# Editing a helical minibinder against LolB

The starting design was a 67-residue minibinder with two helices, modelled against the outer-membrane lipoprotein LolB from Sphaerotilaceae.

Target sequence: MRVAALLLSLALAGCAQLPRAPVGDTAEAHLSGRLSVSVAGTVHNRGTGGAASFELFGDPQAGRLELTSPLGTLIARATWRPGMVSLQTPDGERRFDDLDSLTREMLGETVPVAALFDWLKARPWPAAPHQQTASGFEQLGWRIEPKLPALVATRVAEPVVTLRARLDEAP

Starting design: DDDDEEDIEEEFRRAQRNNMENMINMMEDFMEKFEENGGEVDPKEMRRFMFRMSIFMAMFAAAAEQQ

Predicted structure:
């Protein structure tokens, strides 16, 4: 009995009948619901923010975030992939260096949109360190408090930014 | 359970009502800078203002169609 004969048999079985991995976790992520962001005022600026329905597609490296009115009319669509970040509105398209620059231009403060894929599943984003808290975790300078289907994420440094989301369906 | 659902829905409705206030706050901040600078506007600041205004206008165009 030789190890070569066993390896040949295993290789043939492996080539002929590999189990298929689930495909949807990274290539077909689709989260939807309602989203609001508020940026607290400072001595120099009044606060700002916005609320809309959202759909989030893809993964942190290549994805799309669509914002719509309650009637389903497109307000904005952010699209990103390696080397490309853009925002489409009814008035046109604008390109950005990264998602941080896009959110800073919209709101005056960065929002880590790429982390939402994990935060909306009540888990830390694997690309950054986190610390557990009594109500969830802290990551990227944000306190993340998941009570799915709802999420509250707060950047505690001033100006305080609060992101609230509610999913249509629990992931 | 039901109370948590109603609280979240009320917070979201309040945030939607705040869309108009947020636009007004942005316009007031821009006008204050305009006044402080003696009626001069950095072209970069003007582009940023117009960009943010277009997003708010998209929100309100949809609401106006409902009415």
């Amino acid at each position: 009995m030789r190890v070569a004969a066993l390896l040949l048999s295993l290789a043939l079985a492996g080539c002929a009948q590999l189990p298929r991995a689930p495909v949807g976790d990274t290539a077909e992520a689709h989260l939807s619901g309602r989203l609001s962001v508020s940026v607290a005022g400072t001595v120099h600026n009044r606060g700002t923010g916005g609320a809309a329905s959202f759909e989030l597609f893809g993964d942190p490296q290549a994805g799309r975030l669509e914002l719509t009115s309650p009637l389903g009319t497109l307000i904005a669509r952010a699209t990103w992939r390696p080397g490309m970040v853009s925002l489409q509105t009814p008035d046109g398209e604008r390109r950005f260096d990264d998602l941080d620059s896009l959110t800073r231009e919209m709101l005056g403060e960065t929002v880590p949109v790429a982390a939402l894929f994990d935060w909306l599943k009540a888990r830390p984003w694997p690309a950054a360190p986190h610390q557990q808290t009594a109500s969830g975790f802290e990551q990227l300078g944000w306190r993340i408090e998941p009570k799915l289907p709802a999420l509250v994420a707060t950047r505690v440094a001033e100006p305080v930014v609060t992101l609230r989301a509610r999913l249509d369906e629990a992931p | 359970d039901d109370d948590d659902e109603e609280d979240i829905e009320e917070e979201f409705r309040r945030a939607q009502r705040n869309n108009m206030e947020n636009m007004i706050n942005m316009m007031e901040d821009f006008m204050e800078k305009f006044e402080e600078n003696g009626g001069e506007v950095d072209p970069k600041e003007m582009r940023r203002f117009m960009f943010r205004m277009s997003i708010f206008m998209a929100m309100f165009a949809a609401a106006a169609e409902q009415q």

Helix 1 lay along LolB's strands, pairing acidic side chains with the target's R34, R46, R164 and R166. Helix 2 covered a more hydrophobic patch around the target's I75, L87 and M106. All structures and outcomes here were computed, and no affinity was measured. Each step was compared with the working design, the best so far.

## Step 1: I8F

I8F, in helix 1, was predicted to be beneficial and was kept. Isoleucine had touched LolB's A150 and R166, whereas phenylalanine packed against R34, R164, A165 and R166. A flat aromatic ring probably suits these arginines, offering a broad surface for their long side chains.

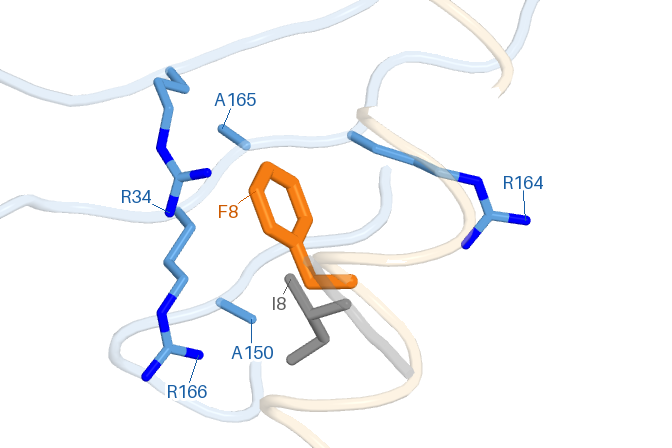
I8F beside LolB's R34, R164 and R166, with the old side chain gray, the new one orange and target residues blue. These views use one predicted model apiece and draw its polar contacts as dashes; only those that persist from model to model count as bonds in the text.

## Step 2: E9K, N19R

Together, E9K and N19R were predicted to be strongly deleterious, leaving no reliable pose. The binder's E9 had formed a salt bridge with LolB's R34, and N19 a hydrogen bond to the target's A51 backbone. Charge reversal beside R34 may have contributed.

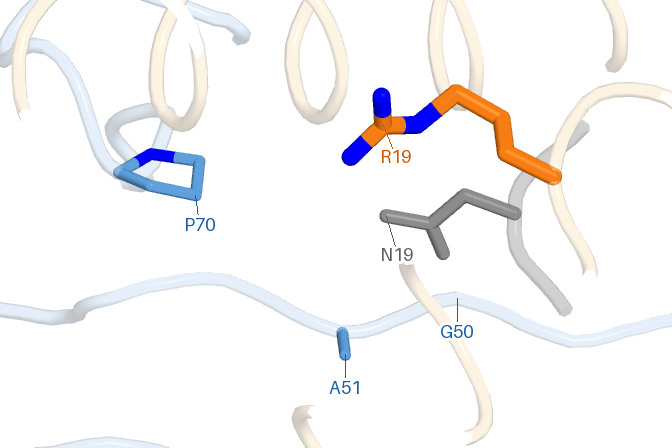
N19R, overlaid on the earlier pose, near LolB's G50, A51 and P70.

## Step 3: N19Q, E28L

N19Q with E28L was predicted to be beneficial, and both were carried forward. Glutamine preserved the bond to LolB's A51 backbone, while leucine packed on the target's R46 without the former salt bridge. That bridge therefore seemed dispensable, although the contacts did not explain the gain.

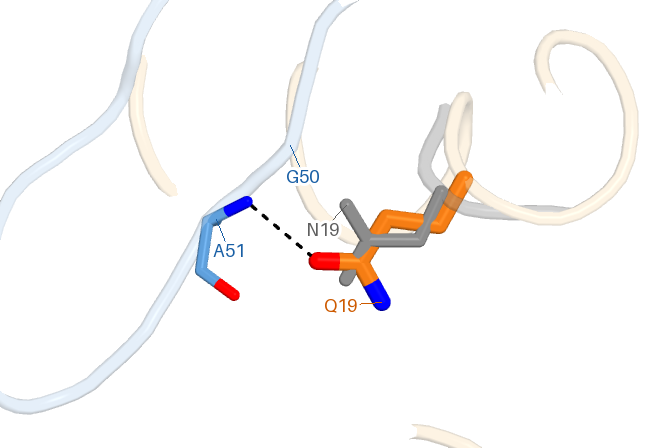
N19Q beside LolB's G50 and A51.

## Step 4: F12Y, F51L, M59L

The combination of F12Y, F51L and M59L was predicted to be neutral and was not adopted. Tyrosine retained the phenylalanine's contacts, and L59 still touched LolB's I75. The smaller L51 lost the target's R94, F96 and M106, perhaps offset by new contacts from the binder's S54 and E65.

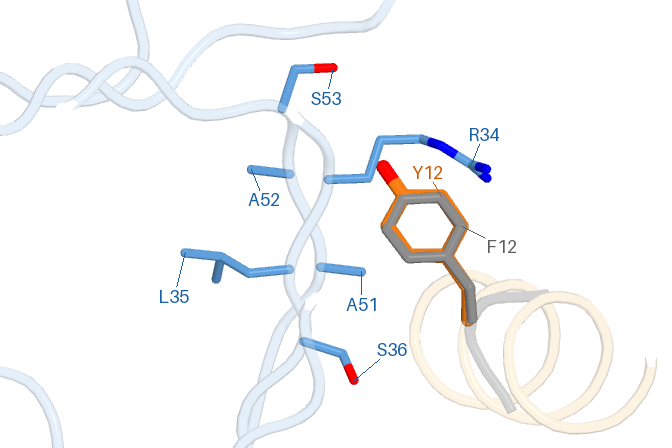
F12Y among LolB's R34, L35, A51 and A52.

## Step 5: F8D, R52Y, F56N, A62Y

F8D, R52Y, F56N and A62Y were predicted to be highly deleterious as a set, and the placement became uncertain. They removed the ring at position 8 and the arginine that had hydrogen-bonded to LolB's backbone at R104, E105 and M106. Either loss could have mattered; positions 56 and 62 had only grazed the target.

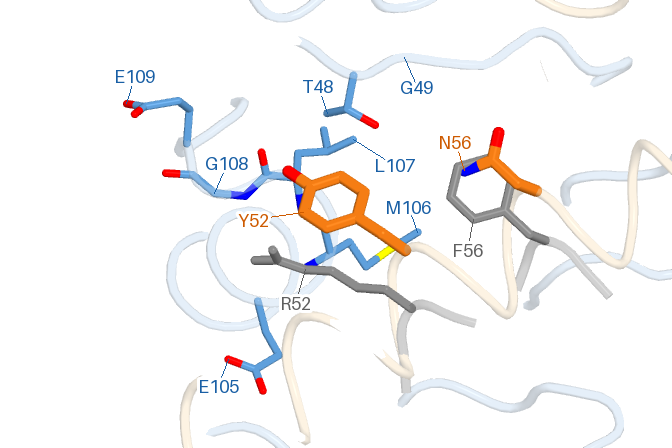
R52Y and F56N, overlaid on the earlier pose, near LolB's T48, G49, E105 and M106.

## Step 6: E5Q, F8K, K33Q, R52E

A strongly deleterious effect was predicted for E5Q, F8K, K33Q and R52E, with no dependable pose. Glutamine could not maintain the binder's E5 salt bridge to LolB's R166. K8 would bring positive charge among the target's arginines, and E52 could not donate side-chain hydrogen bonds to backbone carbonyls.

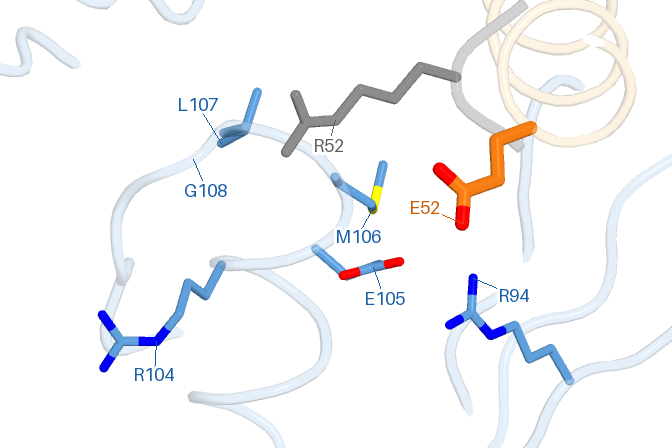
R52E, overlaid on the earlier pose, near LolB's R104, E105 and M106.

## Step 7: K33R, R52P, I55E, A63K

K33R, R52P, I55E and A63K were jointly predicted to be severely deleterious, and the model gave no trustworthy arrangement. Proline would remove the binder's R52 hydrogen bonds and could distort helix 2, while E55 would put charge against LolB's hydrophobic M106. Positions 33 and 63 had made little or no contact.

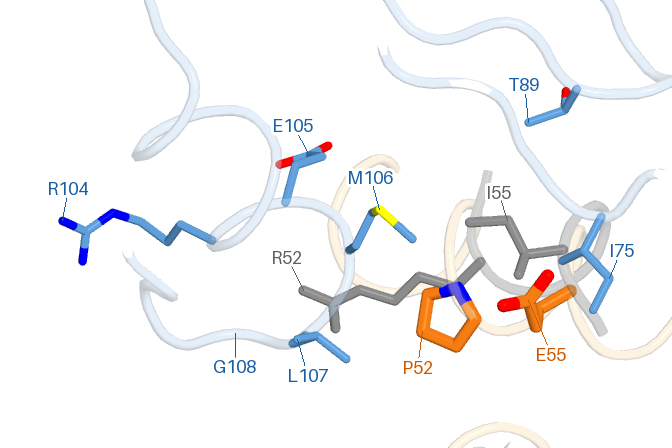
I55E and R52P, overlaid on the earlier pose, near LolB's I75, T89 and M106.

## Step 8: A15V

On its own, A15V was predicted to be deleterious. Alanine had only brushed LolB's S36, G50 and A51, and valine packed against all three. The added contact brought no benefit, possibly because β-branched residues are less favorable in helices.

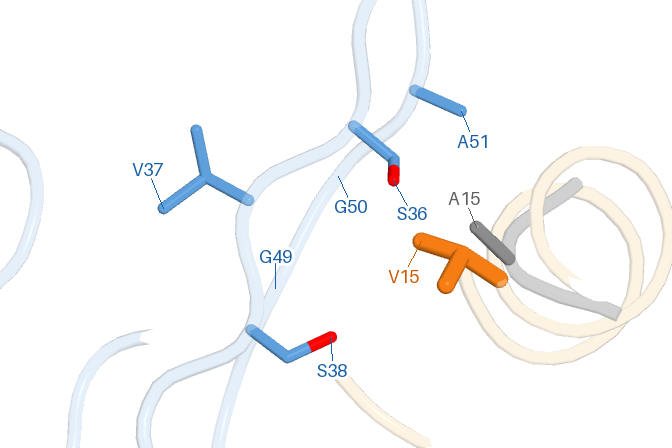
A15V facing LolB's S36, G50 and A51.

## Step 9: E32D, F51L, A58M, M59L

E32D, F51L, A58M and M59L were predicted to be beneficial and entered the working design. D32 kept the salt bridge to LolB's R46, and L51 touched the target's L87, R94 and M106. M58 and L59 retained their predecessors' partners, including LolB's I75, although the binder's Q19 and R52 each lost a hydrogen bond. Both leucines had appeared in the neutral step 4, suggesting that their value depended on the accompanying edits.

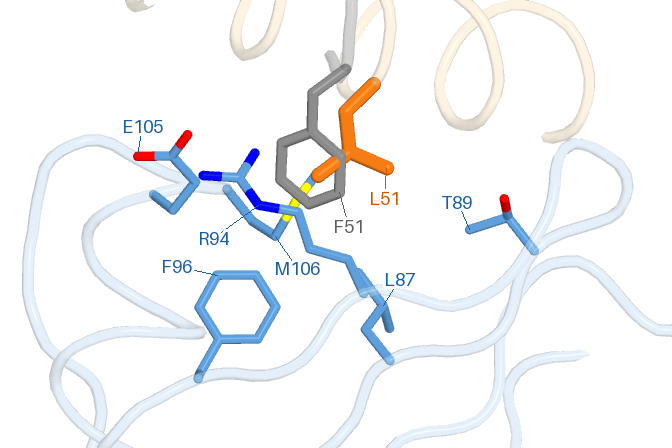
F51L among LolB's L87, R94, F96 and M106.

## Step 10: E9K, E11W, L59I

The prediction for E9K, E11W and L59I was strongly deleterious, without a credible pose. As in step 2, lysine replaced the acidic partner of LolB's R34. Added bulk beside the target's R164, or altered branching against its I75, could also have contributed.

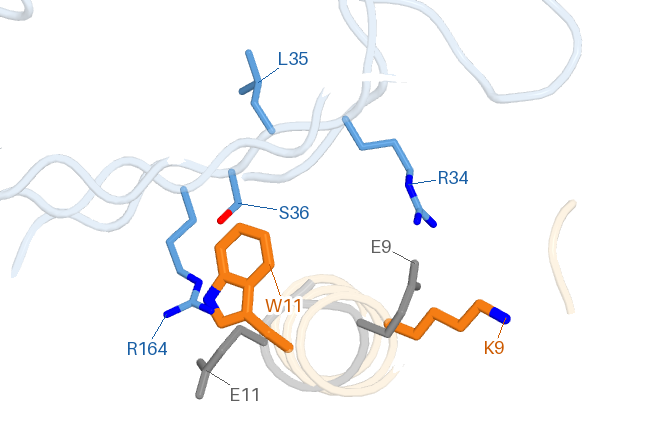
E11W and E9K, overlaid near LolB's R34 and R164.

## Step 11: N22S

N22S was predicted to be deleterious. Serine still hydrogen-bonded to LolB's G49 backbone and touched T48, but no longer packed on G49. The shorter side chain probably covered this strand less well, even though the binder's Q19 and R52 regained their bonds.

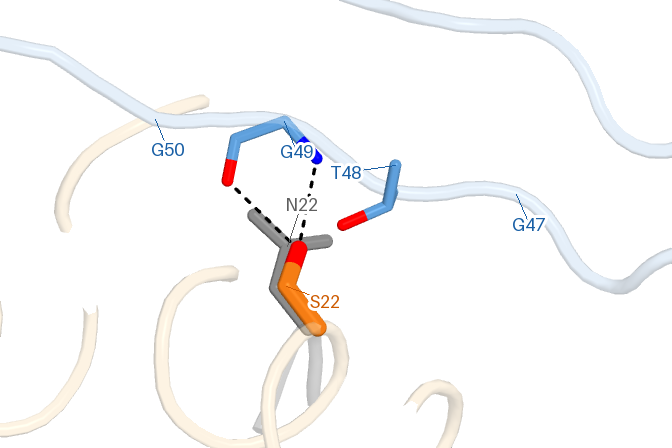
N22S beside LolB's T48 and G49.

## Step 12: F12Y, F56M, Q66D

F12Y, F56M and Q66D were predicted to be beneficial, and all were retained. Y12 still packed on LolB's R34, L35, A51 and A52, M56 remained marginal, and D66 kept the contact with the target's P70. The binder's R52 recovered its bond to LolB's R104 backbone, but no single edit could be credited.

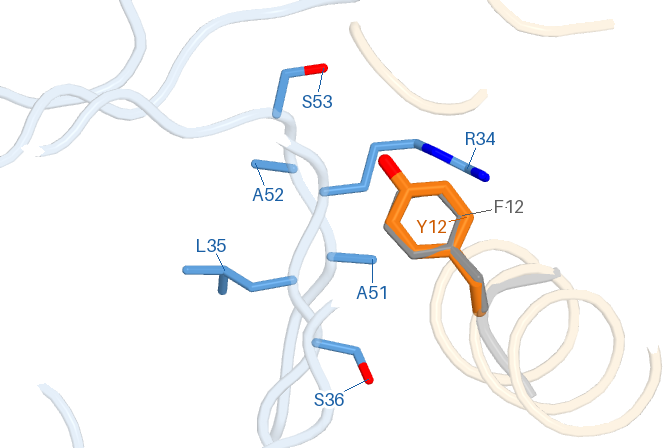
F12Y against LolB's R34, L35, A51 and A52.

## Step 13: E9H, I55L, E65N

Combining E9H, I55L and E65N was predicted to be highly deleterious and left the pose unresolved. Histidine removed the negative charge facing LolB's R34, and leucine changed the shape presented to its T89 and M106. Asparagine may have been too short to reproduce the binder's E65 hydrogen bonds to the target's S69 and L71.

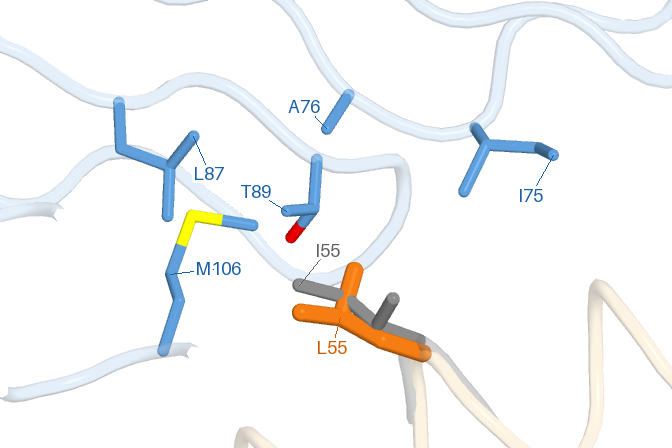
I55L, overlaid near LolB's I75, T89 and M106.

## Step 14: N22D, L28M, A62E, E65Q

N22D, L28M, A62E and E65Q were predicted to be strongly deleterious overall. D22 and M28 preserved their contacts, and E62 gained hydrogen bonds to LolB's S69 and T73. However, Q65 lost both hydrogen bonds and the binder's D66 left the target's P70, suggesting a poorer fit against this loop.

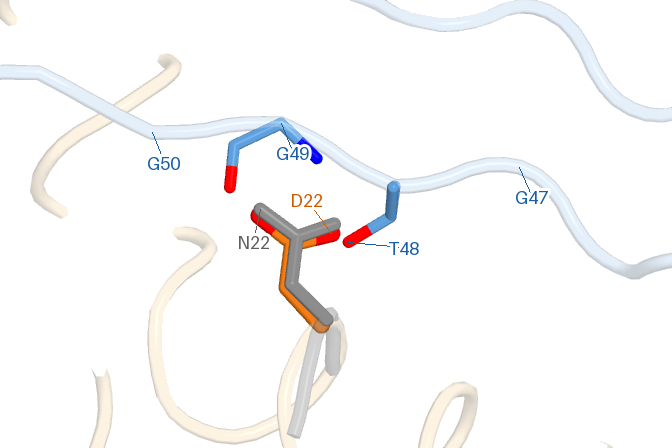
N22D beside LolB's T48 and G49, with the old binder overlaid on the new pose.

## Step 15: A15V, N37G

A15V with N37G was predicted to be neutral, leaving the working design unchanged. Valine again packed on LolB's S36, G50 and A51, while position 37 made no stable contact. The contacts did not explain the difference from step 8.

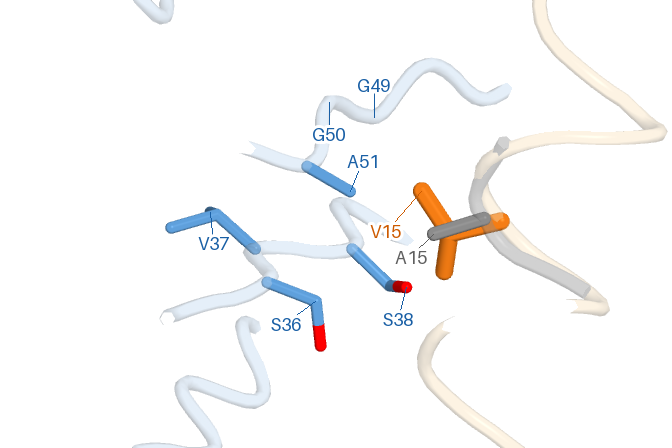
A15V next to LolB's S36, G50 and A51.

## Step 16: D4Y, E11A, N25Y, A62D

For D4Y, E11A, N25Y and A62D, the predicted effect was strongly deleterious. Y4 lost the salt bridge to LolB's K147, and D62 gained a hydrogen bond to its S69. A11 and Y25 kept their partners, but the binder's N22, L28 and D29 each lost packing, perhaps reflecting a shift of helix 1.

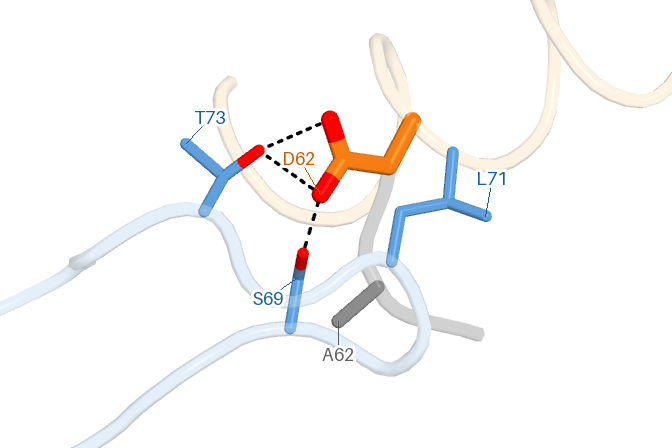
A62D beside LolB's S69, L71 and T73, with the old binder overlaid on the new pose.

## The final design and what LolB favors

The best design came from step 12. It combined the edits of steps 1, 3, 9 and 12, and was predicted to be far better than the start, with a confidently modelled interface.

Final design: DDDDEEDFEEEYRRAQRNQMENMINMMLDFMDKFEENGGEVDPKEMRRFMLRMSIMMMLFAAAAEDQ

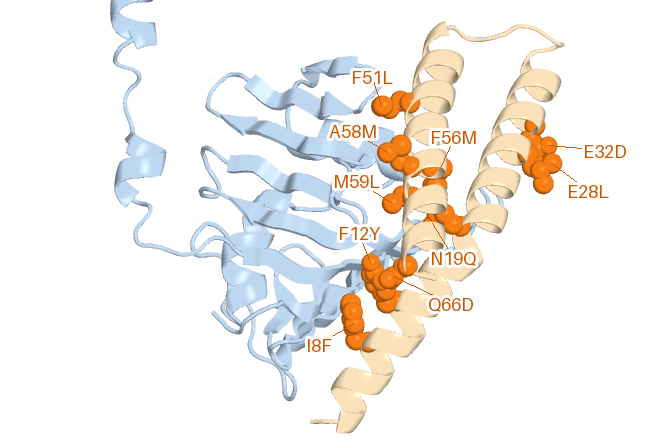
The final complex, with LolB pale blue, the binder pale orange and side chains differing from the start as orange spheres.

On helix 1, the predictions favored aromatic rings at positions 8 and 12 and asparagine over serine at 22. Acids at 4, 5, 9, 29 and 32 matched LolB's K147, R166, R34 and R46. On helix 2, they favored hydrophobic residues at 51, 55, 58 and 59 against the patch around the target's I75, L87 and M106. Arginine at 52 and glutamate at 65 supplied hydrogen bonds to the target's backbone.

The predictions argued against replacing the binder's F8, E9, R52 or E65, or placing an acid at 62, although those changes were tested only in combinations. Valine at 15 added contact without any predicted benefit.